User: Which surface of rice actin-depolymerizing factor 4 does this antibody Fv cover?

Target: MANSSSGVAIHDDCKLKFNELQSKRMHRFITFMMDNKGKEIIVDKIGDRTTSYEDFTSSLPEGDCRFAIYDFDFLTAEDVPKSRIFYILWSPDNAKVRSKMLYASSNERFKKELNGIQLEVQATDAGEISLDALKDRVK

Starting design: VH: EVQLVESGAEVKKPGSSVKVSCKASGYTFNGYNIHWVRQAPGQGLEWMGGILPFMDKAYYAQKFQGRVTITADESTSTAYMELSSLRSEDTAVYYCARNGGGFTLQGSVWGQGTTVTVSS VL: QSALTQPASVSGSLGQSVTISCTGTSSVILGYGYVSWYQQHPGKAPNLMIYETNRASGVSNRFSGSKSGNTASLTISGLQAEDEADYYCSSADSSLNAVFGGGTKLTVL

Structure prediction before any mutation:
Amino acid sequence: MANSSSGVAIHDDCKLKFNELQSKRMHRFITFMMDNKGKEIIVDKIGDRTTSYEDFTSSLPEGDCRFAIYDFDFLTAEDVPKSRIFYILWSPDNAKVRSKMLYASSNERFKKELNGIQLEVQATDAGEISLDALKDRVK
Amino acid sequence: EVQLVESGAEVKKPGSSVKVSCKASGYTFNGYNIHWVRQAPGQGLEWMGGILPFMDKAYYAQKFQGRVTITADESTSTAYMELSSLRSEDTAVYYCARNGGGFTLQGSVWGQGTTVTVSS
Amino acid sequence: QSALTQPASVSGSLGQSVTISCTGTSSVILGYGYVSWYQQHPGKAPNLMIYETNRASGVSNRFSGSKSGNTASLTISGLQAEDEADYYCSSADSSLNAVFGGGTKLTVL
Repeated sequence: MANSSSGVAIHDDCKLKFNELQSKRMHRFITFMMDNKGKEIIVDKIGDRTTSYEDFTSSLPEGDCRFAIYDFDFLTAEDVPKSRIFYILWSPDNAKVRSKMLYASSNERFKKELNGIQLEVQATDAGEISLDALKDRVK
Repeated sequence: EVQLVESGAEVKKPGSSVKVSCKASGYTFNGYNIHWVRQAPGQGLEWMGGILPFMDKAYYAQKFQGRVTITADESTSTAYMELSSLRSEDTAVYYCARNGGGFTLQGSVWGQGTTVTVSS
Repeated sequence: QSALTQPASVSGSLGQSVTISCTGTSSVILGYGYVSWYQQHPGKAPNLMIYETNRASGVSNRFSGSKSGNTASLTISGLQAEDEADYYCSSADSSLNAVFGGGTKLTVL
């Protein structure tokens, strides 16, 4: 019996880079992907603090899944600066079914490894992760 | 090519207002924030405020609160900074700078600067 | 006064190295915040050189940034005539307002 969801490893760099973002504010975003064999979650791309939200969304493939972290800065209704760390499961409709299933089955375990996530989004298209969508989540 | 082009130099009298424009090109305007920084002759850099165009919201240095208004017009990809009740101490070069998606200034692209002279 | 303290001037000879310091206060704690470094030639806009300890795109590896405790340092090795400029550190205060150091004039001898 093979249980691929229970057997997916998490490369140490995933937590290391997340901690750099969360604790030291070194990165704007991080994307993560399965390795070529579907056995390990690895770091895909890192956006520095000079990158925009559009740079981040452009880094997400139209035909494949990713996990992502985005450090979102916004102004409250009282014009107070705040930030929130978003965890995003990117699972576009055009991705292969096997990929969607692998990411979905690994999602809860991977999310728990990234201690300090404040908001979560599951998205199948760019509209679900638009700036307006994120703004609506943070009020 | 990513560019920020500011409006031309201005000479103003004390008590009047000035509005400097910053026209952006080469990127998606709403995806980046714009900051305003000034530099008086022979002096250092001074942050005035910034704007998040996608939220249509600005935030200001406490020193300028009440005198500065920062706005953005997505349809023309242009940010504006208006400073009112001008004094001779407001004589400076005014820069706009593009930042990524955050409040903190890590300006990778700068306008050429707009000289504003306030004299009686 | 500036919440970030820089020396007013530093100098170095061609080919040597110089270090420009930037020291925060208790209200601007560089250990938790970012530090950016800007180079400004006369009559020109500032140019981002370093953010945290990373070089901005296109910046020579002769420029490096480091941070220890509440002090950040910009080190320029192999000084060239073109390095003669004003240098500013930048960070944010507790309200996320950007702050600049007073600037350091680098003279290349």

Advisor: It covers a hydrophobic strand patch formed by target Phe72, Phe74, Leu75 and Pro81, plus the polar stretch from Asp48 to Asp55 and the helical Leu131 and Lys135. All structures and binding outcomes here are computed predictions, not measurements. Numbering is sequential along each chain, and each mutant builds on the best design so far, the template.

User: VH Gly102 grazes target Arg28 and Asp73. Is complex formation favoured or disfavoured by G102E?

Advisor: Disfavoured, in the prediction. The mutant cannot be placed reliably, so contacts offer no explanation. Possibly the loop needs glycine's flexibility, or target Asp73 repels the glutamate.

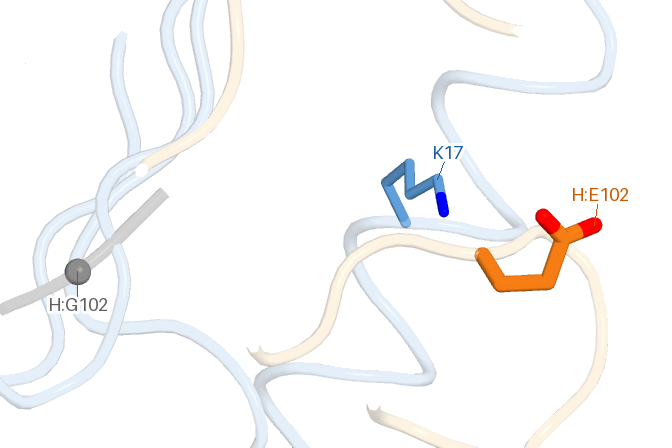
VH G102E with target Lys17, the old binder overlaid on the new pose (old side chain gray, new orange, target blue). Dashes in these pictures mark polar contacts in a single prediction; the description keeps to bonds found in a majority of the models.

User: VH Tyr59 rests against target Leu75. With Y59W, would the binder hold on more firmly?

Advisor: Yes, far more firmly, as modelled, and this becomes the template. Tryptophan keeps target Leu75 and also reaches Pro81, so its larger ring probably covers more of the hydrophobic patch.

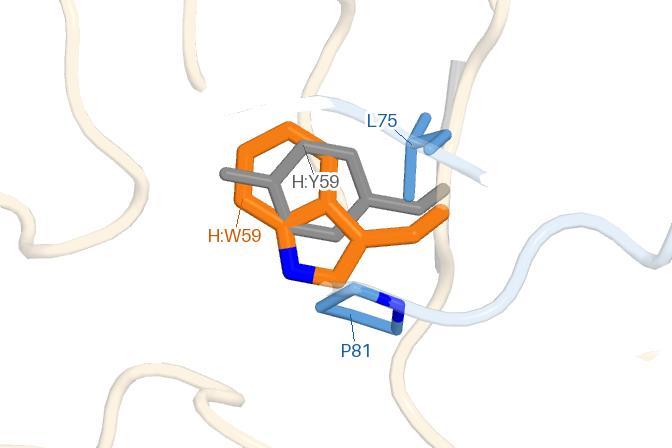
VH Y59W with target Leu75 and Pro81.

User: VH Phe54 lies against target Phe72, Leu131 and Lys135, while VH Gly101 skims target Arg28, Thr51 and Asp73. Any binding benefit from F54H/G101D?

Advisor: None. The pair is a large predicted liability, and no dependable binding arrangement emerges. Histidine may suit the hydrophobic site poorly, and aspartate may crowd the loop, but their effects cannot be separated.

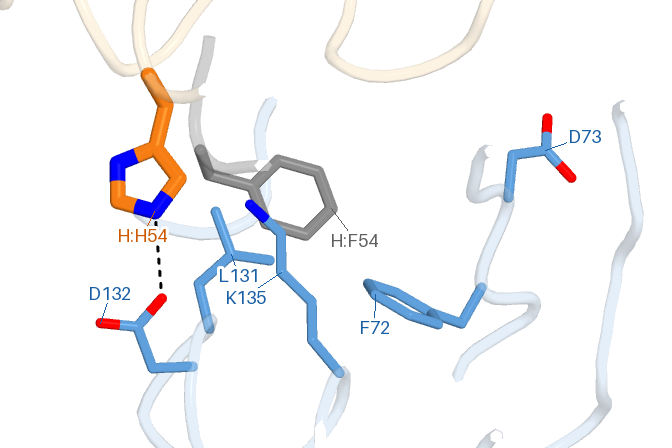
VH F54H with target Phe72, Asp73, Leu131, Asp132 and Lys135.

User: VL Leu96 contacts target Pro81. Rate L96Y as positive, negative or null for affinity.

Advisor: Positive, by prediction, so the swap joins the template. Tyrosine meets the same proline, and aromatic faces often stack well on proline rings, which may explain the gain.

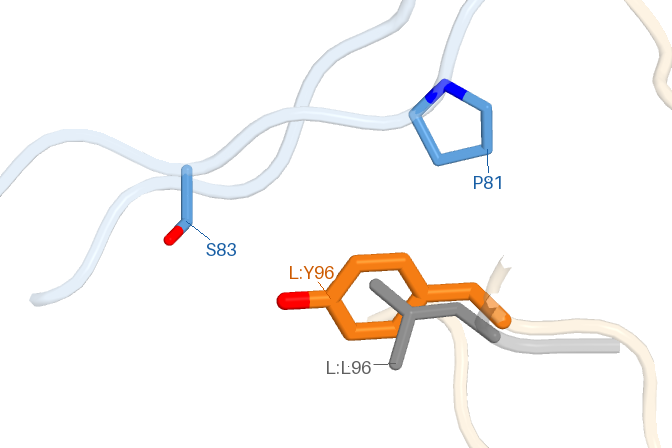
VL L96Y with target Pro81 and Ser83.

User: VH Gln106 only brushes target Arg49 and Thr50. Briefly, how does Q106F change binding?

Advisor: It leaves predicted binding about as is, and the template stays. Phenylalanine settles against both residues, while VL gains contacts with target Arg25. Covering this polar edge apparently earns little.

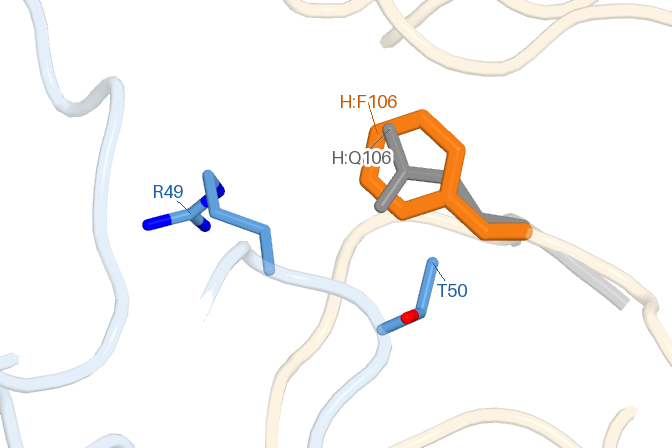
VH Q106F with target Arg49 and Thr50.

User: In the template, VH Gly101 shares a backbone-to-backbone hydrogen bond with target Thr51. Does G101R make the binder stickier?

Advisor: No, it is predicted to be far less sticky. Arginine reaches target Ser52, Tyr53 and Leu131 and bonds to the Asp73 backbone. However, the Thr51 bond disappears, as do hydrogen bonds from VH Thr28, Tyr32 and Phe103. A long side chain probably dislodges a loop that glycine lets sit close.

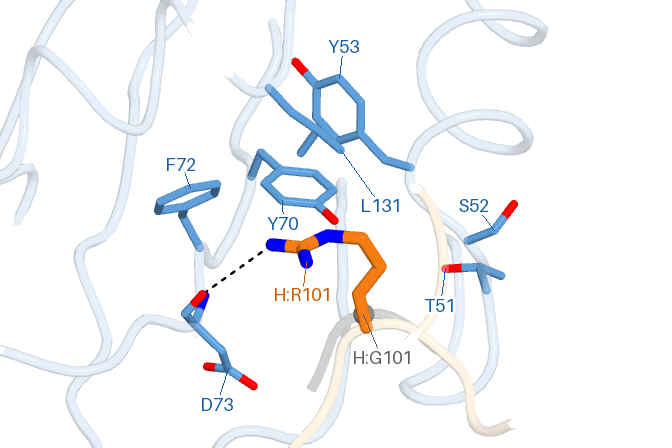
VH G101R with target residues including Thr51, Ser52, Tyr53, Asp73 and Leu131.

User: VH Lys57 touches target Leu75 and forms a salt bridge with Asp79. Does K57N favour or disfavour the complex?

Advisor: It disfavours it, as computed. Asparagine keeps target Leu75 and hydrogen-bonds to Asp79 and the Thr76 backbone, but these neutral bonds seem a poor substitute for the charge pair. VH Phe54 and Met55 also lose some packing.

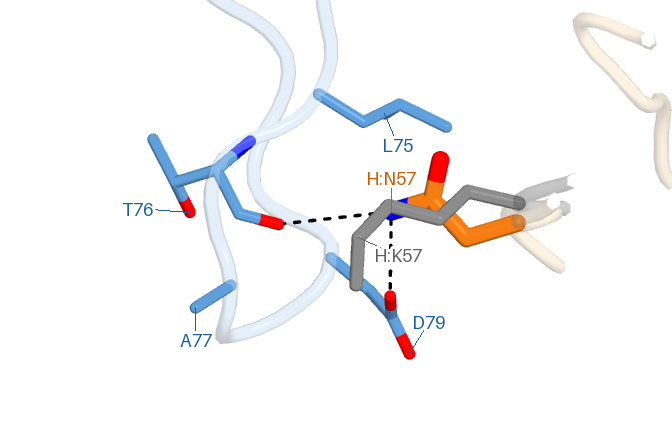
VH K57N with target Leu75, Thr76, Ala77 and Asp79.

User: Back to VH Gln106, just within reach of target Arg49 and Thr50. Would Q106D give a firmer hold?

Advisor: No, the expected hold is about as firm as before, so glutamine stays. Aspartate leans on target Thr50, while contacts elsewhere come and go. With aromatic and acidic replacements both tolerated, this position seems to contribute little.

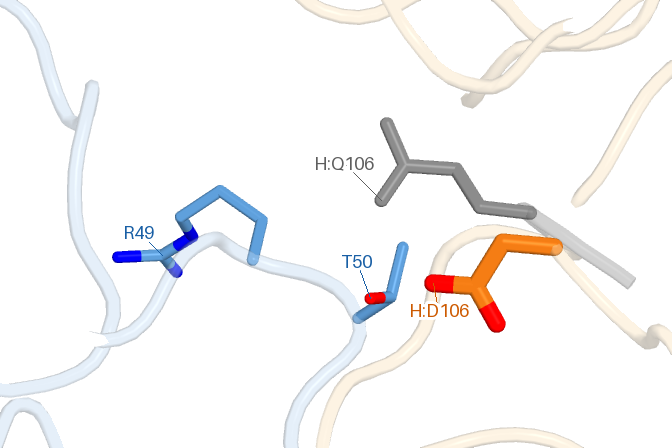
VH Q106D with target Arg49 and Thr50.

User: VL Gly33 has no lasting contact with the target. Any benefit from G33Y?

Advisor: No predicted benefit and no harm, so the template is unchanged. Tyrosine finds no consistent partner either, presumably because it sits too far away.

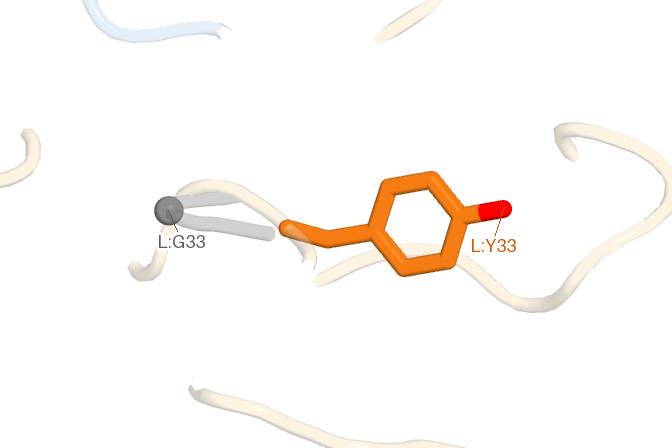
VL G33Y, with no target residue near enough to draw.

User: VH Asn30 grazes target Leu131, and VH Thr104 makes no stable target contact. How does N30K/T104V rate for affinity?

Advisor: Positive, in the prediction, and both swaps enter the template. Lysine forms a salt bridge with target Asp132, while valine has no regular target partner. The bridge may help, but valine could also influence its loop's shape, so the credit belongs to the pair.

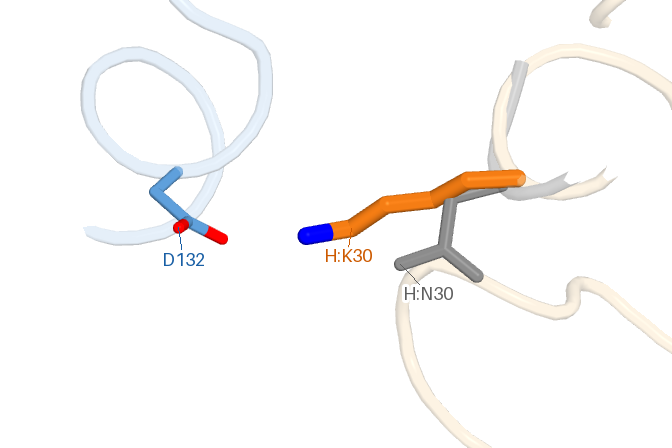
VH N30K with target Asp132.

User: VH Gly31 skims target Ser52, Tyr53 and Leu131, and VH Trp59 covers target Leu75 and Pro81. What does G31E/W59Y do to binding?

Advisor: It sharply erodes predicted binding. Glutamate bonds to the backbone of target Glu54 but sits near that residue's negative charge, and tyrosine scarcely reaches Leu75. Undoing the earlier tryptophan gain probably hurts, and repulsion may add to it, though G31E is never seen alone.

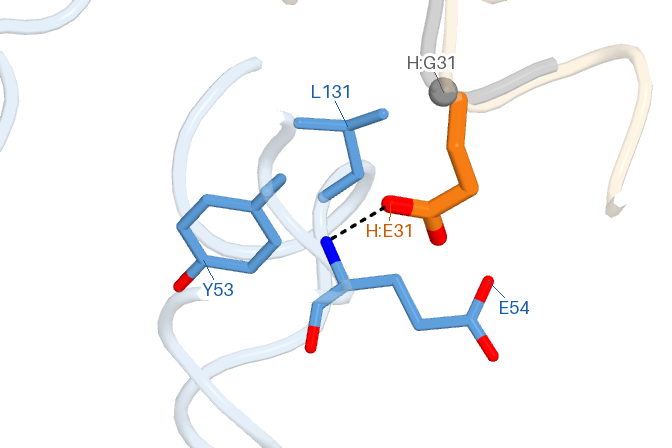
VH G31E with target Tyr53, Glu54 and Leu131.

User: VL Glu52 lightly touches target Arg25, Met26 and Arg49. Is the E52Y mutant stickier?

Advisor: No, about equally sticky as modelled, so it is not kept. Tyrosine only grazes target Met26, suggesting a peripheral position. VH Trp59 also loses its packing against target Pro81 without evident cost, so that contact may not fully explain tryptophan's advantage.

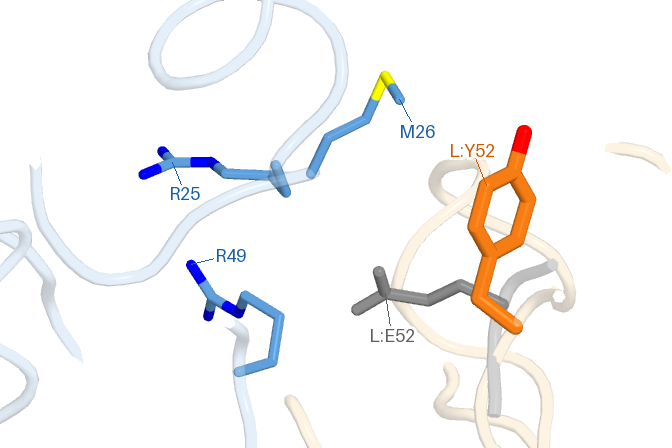
VL E52Y with target Arg25, Met26 and Arg49.

User: VH Lys30 pairs with target Asp132. Is complex formation favoured or disfavoured by K30H?

Advisor: Neither; predicted formation is essentially unaffected, and lysine stays. Histidine trades the salt bridge for packing against target Leu131. Either that compensates, or the bridge matters little and VH T104V contributes to the earlier gain.

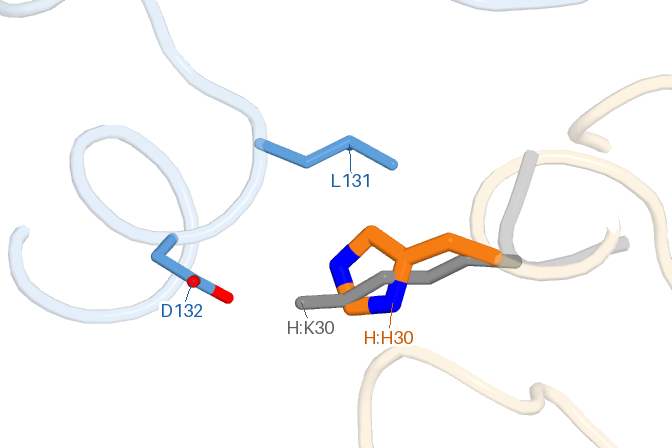
VH K30H with target Leu131 and Asp132.

User: VH Thr28 now makes only glancing contact with target Glu54. Would T28P tighten the hold?

Advisor: No, the computed hold is about the same, and the template stands. Proline sits against Glu54, but packing on target Pro81 by VH Trp59 and on Arg25 by VL Tyr34 is lost. These changes may offset one another, or each may be minor.

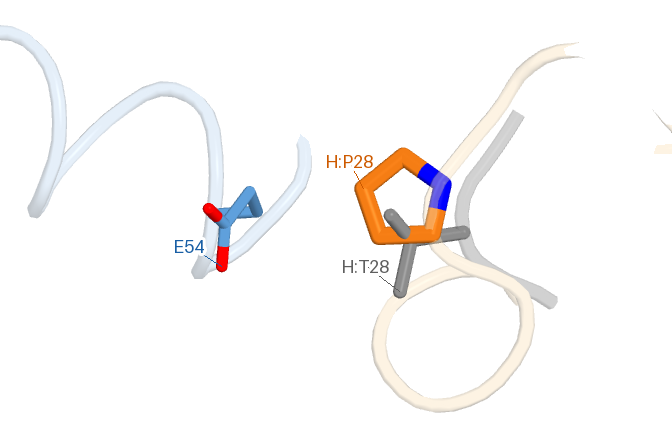
VH T28P with target Glu54.

User: Which design comes out best overall?

Advisor: The one carrying VH N30K/Y59W/T104V and VL L96Y. It is predicted to bind far better than the starting design, with a confidently modelled interface.

Final design: VH: EVQLVESGAEVKKPGSSVKVSCKASGYTFKGYNIHWVRQAPGQGLEWMGGILPFMDKAWYAQKFQGRVTITADESTSTAYMELSSLRSEDTAVYYCARNGGGFVLQGSVWGQGTTVTVSS VL: QSALTQPASVSGSLGQSVTISCTGTSSVILGYGYVSWYQQHPGKAPNLMIYETNRASGVSNRFSGSKSGNTASLTISGLQAEDEADYYCSSADSSYNAVFGGGTKLTVL

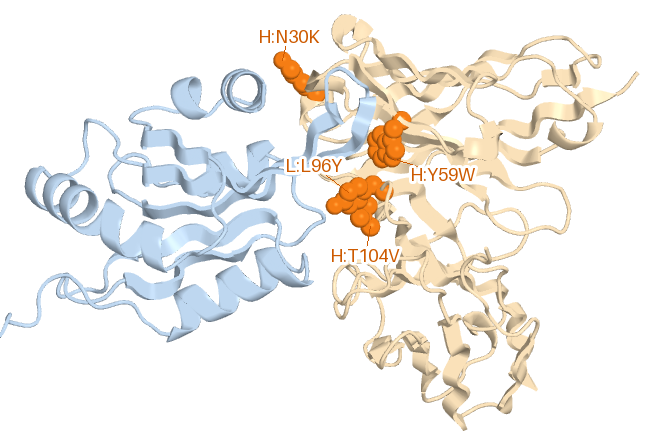
The final complex, with the target pale blue, the binder pale orange and side chains that differ from the start as orange spheres.

User: What does this target want from a binder?

Advisor: The predictions favour broad hydrophobic coverage of target Phe72, Phe74, Leu75 and Pro81. VH Leu52, Phe54, Met55 and Phe103 supply it from the start, and the clearest gains come from larger aromatic side chains beside them: tryptophan at VH 59 and tyrosine at VL 96.

Around that core, they favour lysine at VH 57 facing target Asp79, and glycine at VH 101 for a close backbone approach to target Thr51. With valine at VH 104, either lysine or histidine serves at VH 30.

They argue against arginine at VH 101, glutamate at VH 102 and asparagine at VH 57, and against the pairs VH F54H/G101D and G31E/W59Y. Every mutant that puts a charge in place of an interface glycine fares worse, while the swaps tried at VH 28 and 106 and VL 33 and 52 offer no predicted gain.